Swapping side chains on a minibinder for peptidase M22 glycoprotease

Our target was peptidase M22 glycoprotease from Campylobacterales, or possibly one domain of it.

Target sequence: MHDALVIALSSPILIGIYKDGVLVEEIREDGMSSDVLAEIFESLLKRYTFRTFIYAKGPGSFMGIKVTYLFLKTLSITLKIPLLATDAFFFNQNSPIKAVGKLYFVKNRTTIELEPIESPELIAFSLPENIDLKKFDSDTLPYYGIDAVG

Starting binder sequence: MSSAEKTVKLLYDLFKKAKLSKKSRERFEEAVDGLYDLLKYIEENKIEDFDEKVEKITKELEEVFKEIDN

The two are predicted to dock like this:
Amino acid sequence: MHDALVIALSSPILIGIYKDGVLVEEIREDGMSSDVLAEIFESLLKRYTFRTFIYAKGPGSFMGIKVTYLFLKTLSITLKIPLLATDAFFFNQNSPIKAVGKLYFVKNRTTIELEPIESPELIAFSLPENIDLKKFDSDTLPYYGIDAVG
Amino acid sequence: MSSAEKTVKLLYDLFKKAKLSKKSRERFEEAVDGLYDLLKYIEENKIEDFDEKVEKITKELEEVFKEIDN
């Protein structure tokens, strides 16, 4: 039994497959497209039996987050497995995340706020080598961080 | 094939030909049609009431799939 983690917060999309919490396959796809997820998971479902789906719920690309949530949530219902999530800061070493203009999301302890940052040093999102399912929860609705229209 | 069509096809393939009542099969098909529409609207990057619409679709699918277990 395996777990799948999807990080679709920016390009490239990262998908990690984990066995007993250890990363065993990485998929890296340029661009943001639901075409990519359906094709990838059609292949993955032929090769693995999944126990859990996990995704990064934001902040990040609105389209990427919405498409990923909708895809994984409907797939999880069909397969009768749970979907889990955590915020984006788990995957970039708690580095700031671009919002609009010079504003960035920053996480201080448990609070995510917008701060203006000039020329920030950013860390790209990455797949953990190991996961612990206790770090994720069932609060899986997309997080936008600001009042996103639509 | 569009991304929405690929997603719908994947769900139908996974669903397989389970023996459902006519009513439950129609509910599945309606929910999947709604999912198709929502995926198309996301590409426009301006969808109102996204959380509400997704909750409606996912609840319908959950109810259909509970019936299959019985």

All structures and outcomes here are model predictions, so experiments might tell a different story.

We began with a candidate carrying Phe65→Gln, in the binder's third helix, and it was predicted to outperform the starting design by a wide margin. The phenylalanine had rested against the target's Thr78 and Lys80, whereas the glutamine made a hydrogen bond to Lys73, and the whole binder shifted. Its Phe28 settled onto the target's Thr74 and Ile77, its Ser3 bonded to the backbone of Asp35, and its Asp13 escaped the like charge of Glu42. Binder residues Leu14 and Leu35 lost touch with Leu45 and Thr74, respectively. With so much moving, the gain may have owed more to the new seating than to the glutamine's own bond. This candidate became our reference, the design to beat.

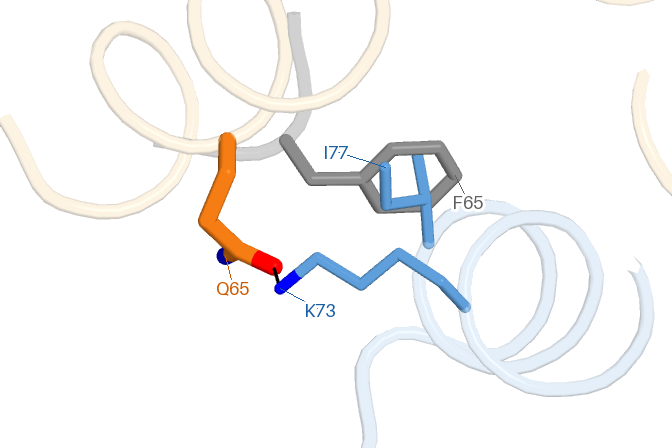
Phe65→Gln near the target's Lys73 and Ile77, with the old binder laid onto the new pose, the old side chain gray, the new one orange and target residues blue. In every panel, a dashed line is a polar contact in that particular model; the text goes by what most predictions agree on, which may be fewer bonds.

The next candidate combined Ser3→Gly, Glu26→Lys, Tyr41→Glu and Asn45→Gly, and its predicted affinity exceeded that of the reference. Only position 3, in the first helix, had been in steady contact with the target. Glycine there gave up the hydrogen bond to Asp35 and merely grazed that residue and Ser34. The other swaps, in the second helix and the following loop, stayed clear of the target. Meanwhile the binder's Ile42 left Ser34, and its Glu43 approached the like charge of Asp35. These contacts did not explain the gain, and no single swap could be credited. All four were carried into the new reference.

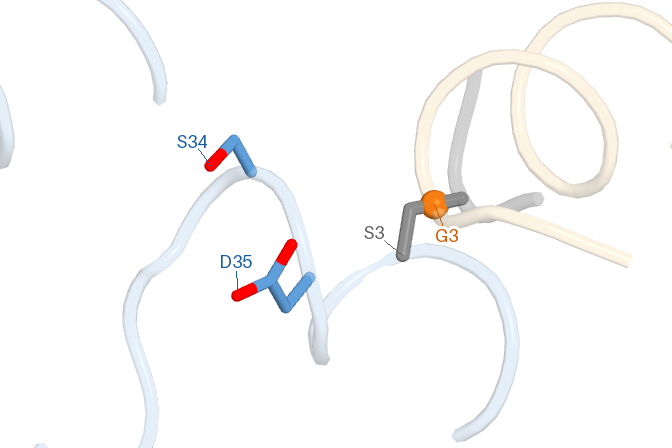
Ser3→Gly beside the target's Ser34 and Asp35.

With Lys19→Glu, Leu35→Ala, Phe50→Val and Thr58→Met together, predicted binding worsened sharply. Glu19, in a binder loop, formed a salt bridge with the target's Lys80, and Met58 reached beyond Tyr69 to Pro142. But alanine at 35 lost the leucine's contact with Leu70, and valine at 50 kept Met63 while letting go of Lys66. The binder's Val54 and Leu61 also came away from Leu70 and Thr74. My reading is that the additions could not repay the loss of hydrophobic packing, though the blame could not be divided among the swaps. We kept the reference.

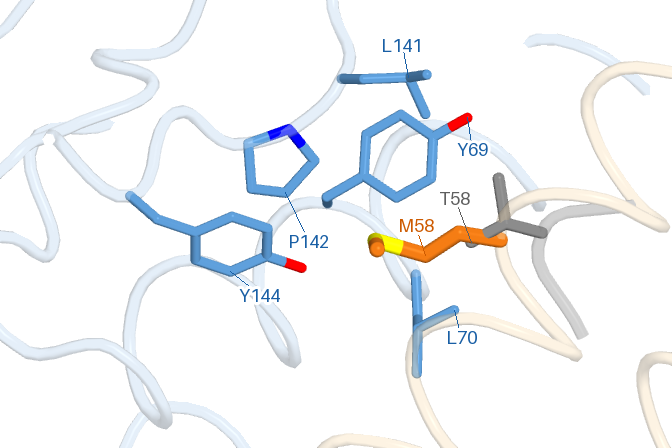
Thr58→Met among the target's Tyr69, Leu70, Leu141, Pro142 and Tyr144.

Phe50→Ile, on its own, made for a worse binder in the model. Near the start of the third helix, the phenylalanine had lain against both Met63 and Lys66 of the target, and isoleucine touched only the methionine. A lysine has a long hydrocarbon stem beneath its charge, which a flat ring can cover, and the shorter, branched isoleucine probably could not span the same surface. Phe50 stayed.

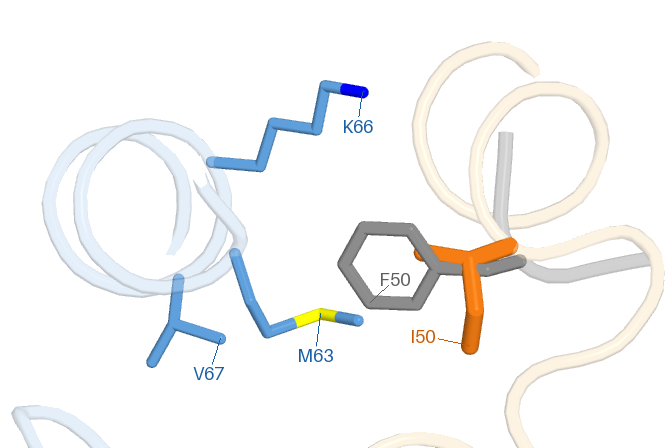
Phe50→Ile beside the target's Met63, Lys66 and Val67.

A candidate with Lys19→Ser, Phe50→Leu, Val54→Ile and Gln65→Trp was predicted to underperform the reference badly. Serine lost a faint contact with the target's Lys80, but leucine kept both Met63 and Lys66. Ile54 added Tyr69 to the valine's partners, and Trp65 covered Thr78 as well as Ile77, where the glutamine had by then been resting. The binder's Lys9 and Glu62 even gained salt bridges, to Glu42 and Lys73. So the contacts offered little explanation. Losing the ring at 50 or restoring bulk at 65 might have mattered, but neither was isolated here, and the set was dropped.

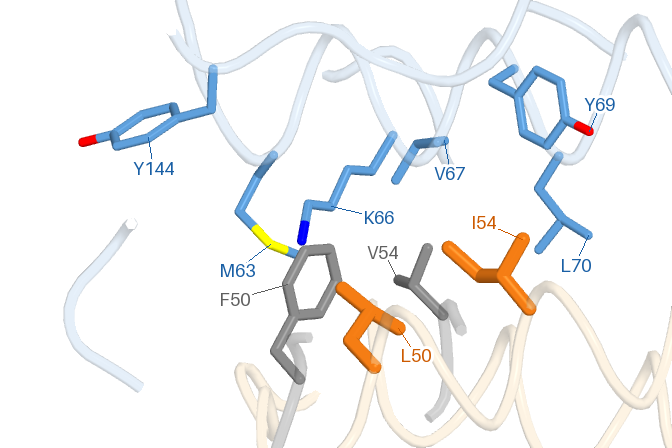
Val54→Ile and Phe50→Leu with the target's Met63, Lys66, Val67, Tyr69, Leu70 and Tyr144.

The affinity computed for Leu14→Gln roughly equalled that of the reference. This first-helix leucine had touched the target's Leu79, and glutamine touched both Leu79 and Thr78. Glutamine can lay its carbon chain against a surface while leaving its amide in water, which may be why a polar residue was tolerated at this end of the patch. With nothing gained, we retained leucine.

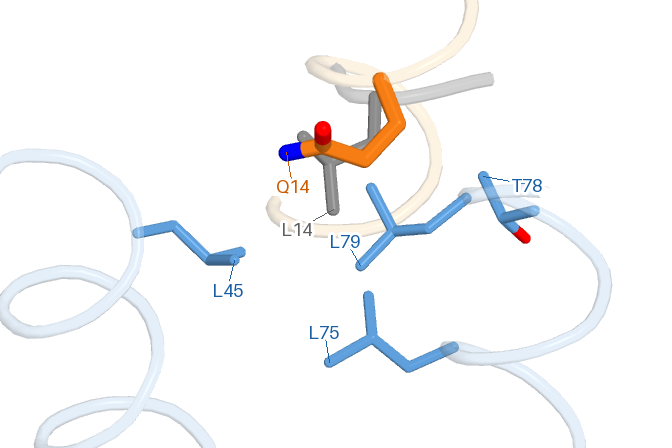
Leu14→Gln near the target's Leu45, Leu75, Thr78 and Leu79.

Predicted binding held about steady with Glu62→Asn. The glutamate, in the third helix, had only brushed the target's Leu141, and the asparagine only brushed Tyr69 and Lys73. Neither was firmly engaged, so removing the charge presumably cost little. The reference was unchanged.

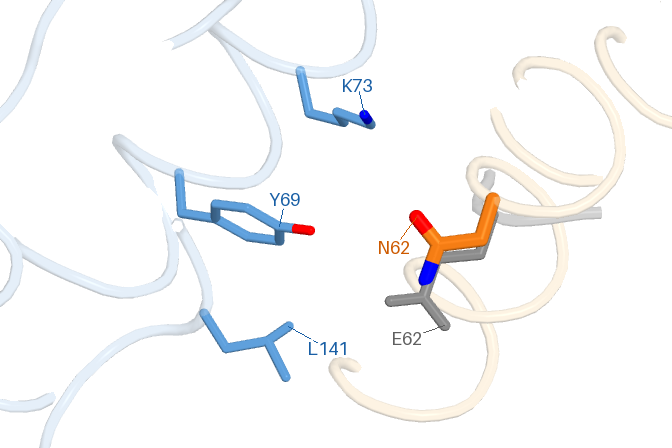
Glu62→Asn near the target's Tyr69, Lys73 and Leu141.

Against this target, Phe50→Tyr made for a much worse predicted binder. Like isoleucine, tyrosine kept the contact with the target's Met63 and lost the one with Lys66. Notice that the only chemical difference from phenylalanine was a hydroxyl. That group needs room and a hydrogen-bonding partner, and it may have found neither, pushing the ring out of place. Being aromatic was apparently not enough, and Phe50 remained.

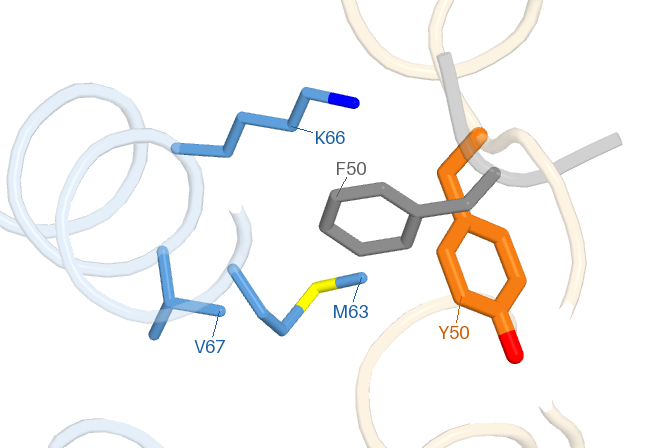
Phe50→Tyr beside the target's Met63, Lys66 and Val67.

The candidate with Leu39→Phe about matched the reference in the predictions. In the second helix, leucine had sat against the target's Ser34, and the ring extended that contact to Val67. There seemed to be room for a larger hydrophobic group but no clear reward for supplying one, so we stayed with leucine.

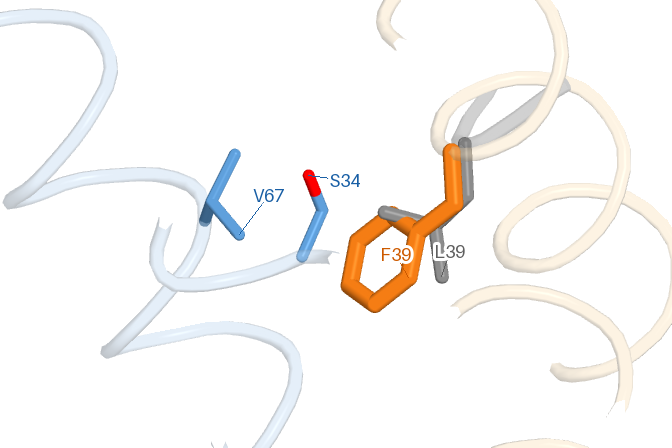
Leu39→Phe beside the target's Ser34 and Val67.

Then came Leu11→Lys, Phe15→Asn, Ile57→Leu and Ile68→Thr, whose predicted affinity trailed the reference by a long way. Leu11, in the first helix, had nestled against the target's Thr74 and Leu75. Lysine kept those contacts, added Phe71, and made hydrogen bonds to Thr74 and the Phe71 backbone, while the neighbouring binder residue Leu10 left Glu42. The other swaps changed little: position 15 still grazed Thr78, position 57 still met Leu70, and position 68 traded a light touch on Ile77 for one on Lys80. I would suspect the lysine, since moving a charge from water into a greasy patch can cost more than hydrogen bonds return, but it was not tested alone. None of these swaps was kept.

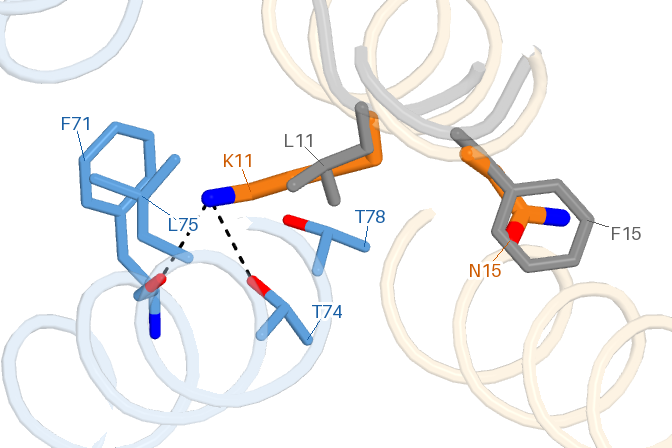
Leu11→Lys and Phe15→Asn with the target's Phe71, Thr74, Leu75 and Thr78.

With Ala4→Arg, Ala18→Val, Ile42→Phe and Asp51→Asn, modelled binding worsened. Arg4 hardly reached the target's Ser34, much like the alanine before it. Val18 sat more firmly on Thr78, and Phe42 added Met32 to its contact with Met63. In the third helix, Asp51 had formed a salt bridge with the target's Lys66, and asparagine replaced this with a neutral hydrogen bond, plus packing against Phe62 and Tyr144. Losing the charge pair was a plausible cause, although the larger side chains could also have fitted poorly. The reference stood.

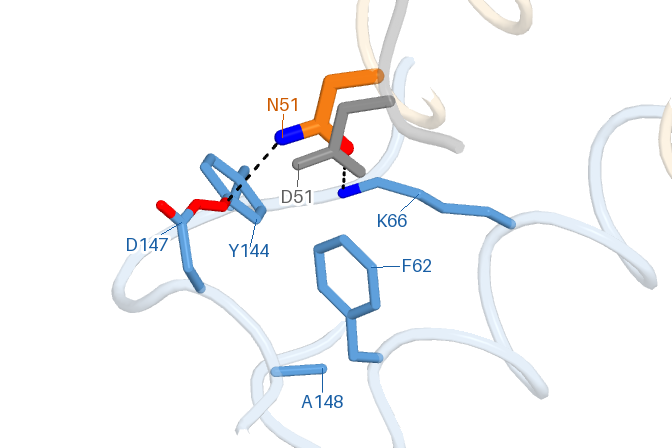
Asp51→Asn among the target's Phe62, Lys66, Tyr144, Asp147 and Ala148.

Val54→Tyr made for an essentially unchanged binder in the model. The tyrosine preserved this third-helix position's contacts with the target's Lys66 and Leu70 and reached on to Pro142, while the binder's Val64 picked up Ile77. The ring apparently found space toward the edge of the site, where extra coverage earned little. Valine stayed.

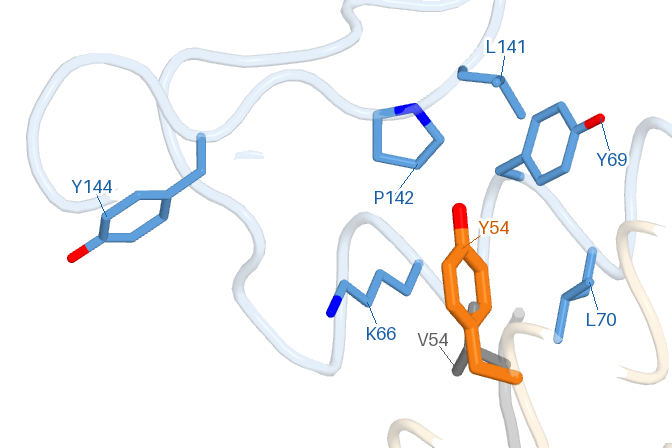
Val54→Tyr with the target's Lys66, Tyr69, Leu70, Leu141, Pro142 and Tyr144.

The candidate with Phe15→Ala was predicted to outperform the reference. Both side chains, in the first helix, only skimmed the target's Thr78, so the visible changes lay around them. The binder's Ala18 and Phe28 now pressed against Thr78, while its Leu14 left Leu79. Removing a bulky ring may have let those neighbours settle closer. Asparagine here had also been accompanied by the Ala18 contact, but any benefit could have been masked by the other swaps in that candidate. Ala15 went into the new reference.

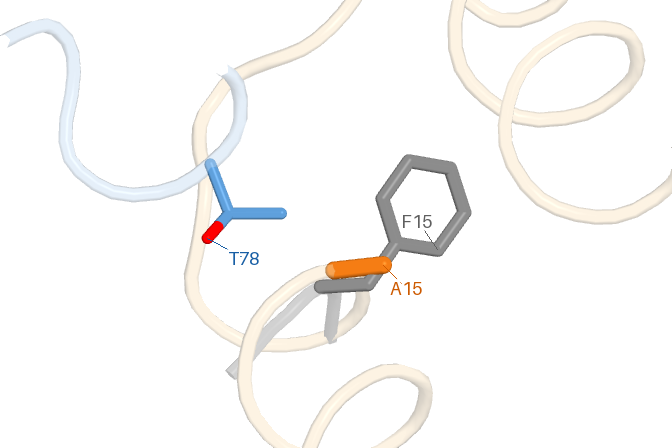
Phe15→Ala near the target's Thr78.

The predicted affinity with Glu48→Lys was about equal to that of the reference. This residue, in the loop before the third helix, had no lasting contact with the target in either form, which probably explains why even reversing its charge went unnoticed. We kept glutamate.

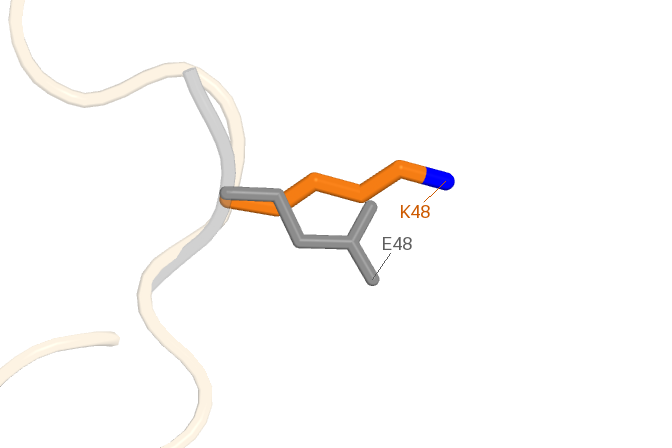
Glu48→Lys, with no target residue close enough to be drawn.

Computed binding also held with Ile47→Val, next door in the same loop. Isoleucine had made no steady contact, valine lightly touched the target's Met63, and the binder's Phe50 gained a contact with Val67. These small adjustments were apparently too minor to matter, and the swap was not adopted.

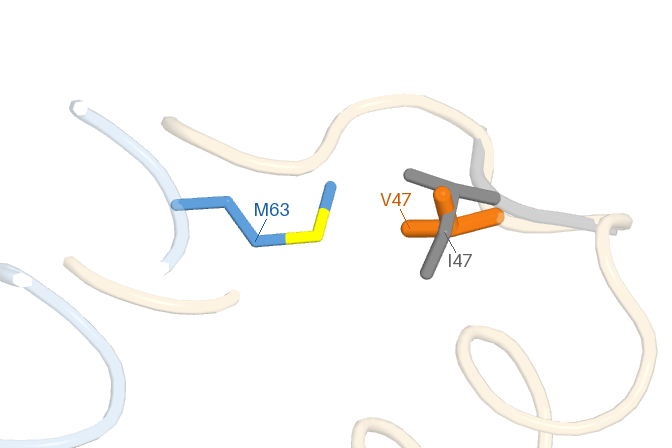
Ile47→Val near the target's Met63.

Asp37→Asn made for a binder that was predicted to be neither better nor worse. Both residues sat in the second helix away from the target, so the charge presumably had little to act on across the interface. Aspartate remained.

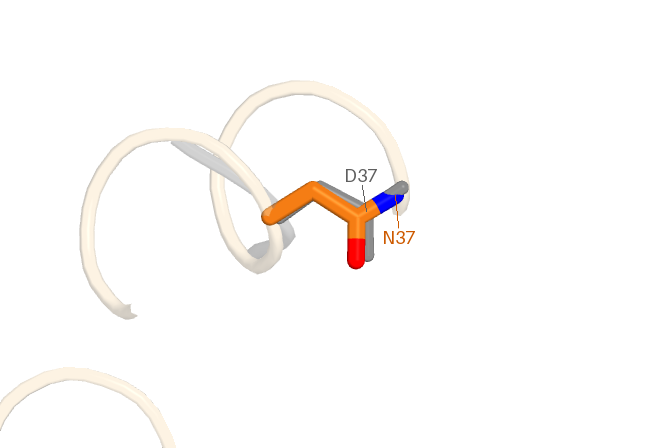
Asp37→Asn, with no target residue close enough to be drawn.

With Leu10→Phe, the candidate again roughly matched the reference in the model. This first-helix leucine had contacted the target's Ala38, Glu42 and Phe71, and the ring added Leu45 and Leu75. At the same time, the binder's Leu11 lost Leu75. The ring seemed partly to take over its neighbour's job, and we kept Leu10.

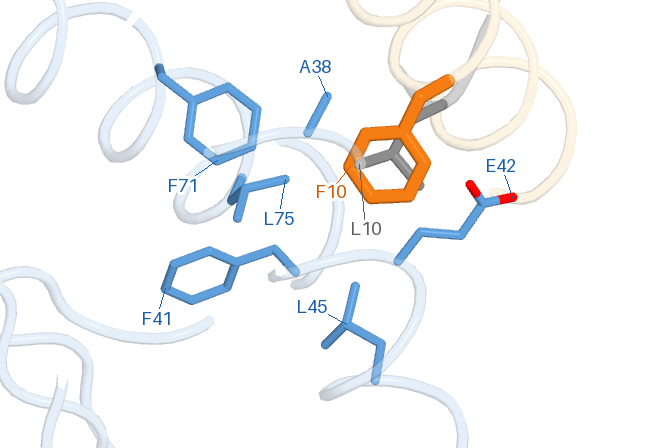
Leu10→Phe among the target's Ala38, Phe41, Glu42, Leu45, Phe71 and Leu75.

The best design overall therefore carried Ser3→Gly, Phe15→Ala, Glu26→Lys, Tyr41→Glu, Asn45→Gly and Phe65→Gln. It was predicted to bind far better than the starting design, and its interface was modelled with confidence.

Final binder sequence: MSGAEKTVKLLYDLAKKAKLSKKSRKRFEEAVDGLYDLLKEIEEGKIEDFDEKVEKITKELEEVQKEIDN

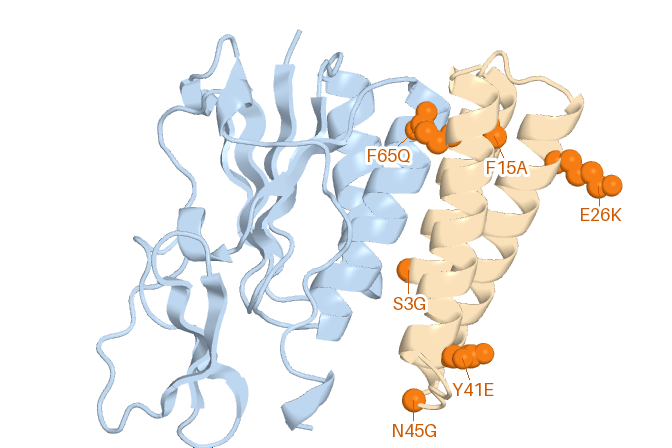
The whole final complex, with the target pale blue, the binder pale orange and the side chains that differ from the start shown as orange spheres.

So what did this target want? The predictions favored a hydrophobic face laid along its helical stretch from Met63 to Thr78. The binder's Thr7, Leu10 and Leu11 covered the region of Phe71, Thr74 and Leu75, while Phe28 and Leu61 shared Thr74 and Ile77. Its Leu35, Val54 and Ile57 gathered around Leu70, with Leu39 on Val67 and Ile42 on Met63. The clearest preference was for phenylalanine at binder position 50, across Met63 and Lys66, where both isoleucine and tyrosine lowered predicted binding. Salt bridges flanked this face, from the binder's Lys6 to Glu39 and from its Asp51 to Lys66.

Near the target's Ile77 and Thr78, the predictions favored less bulk, with alanine at binder position 15 and glutamine at 65, although the glutamine's early hydrogen bond did not persist. On weaker evidence, from combined swaps, they argued against putting a charge at 11, shrinking Leu35 or neutralizing Asp51. Larger rings at 10, 39 and 54 were tolerated without benefit, as were the swaps tried at 14, 37, 47, 48 and 62. Above all, the predictions favored keeping the central hydrophobic packing and trimming bulk beside it over simply adding contacts.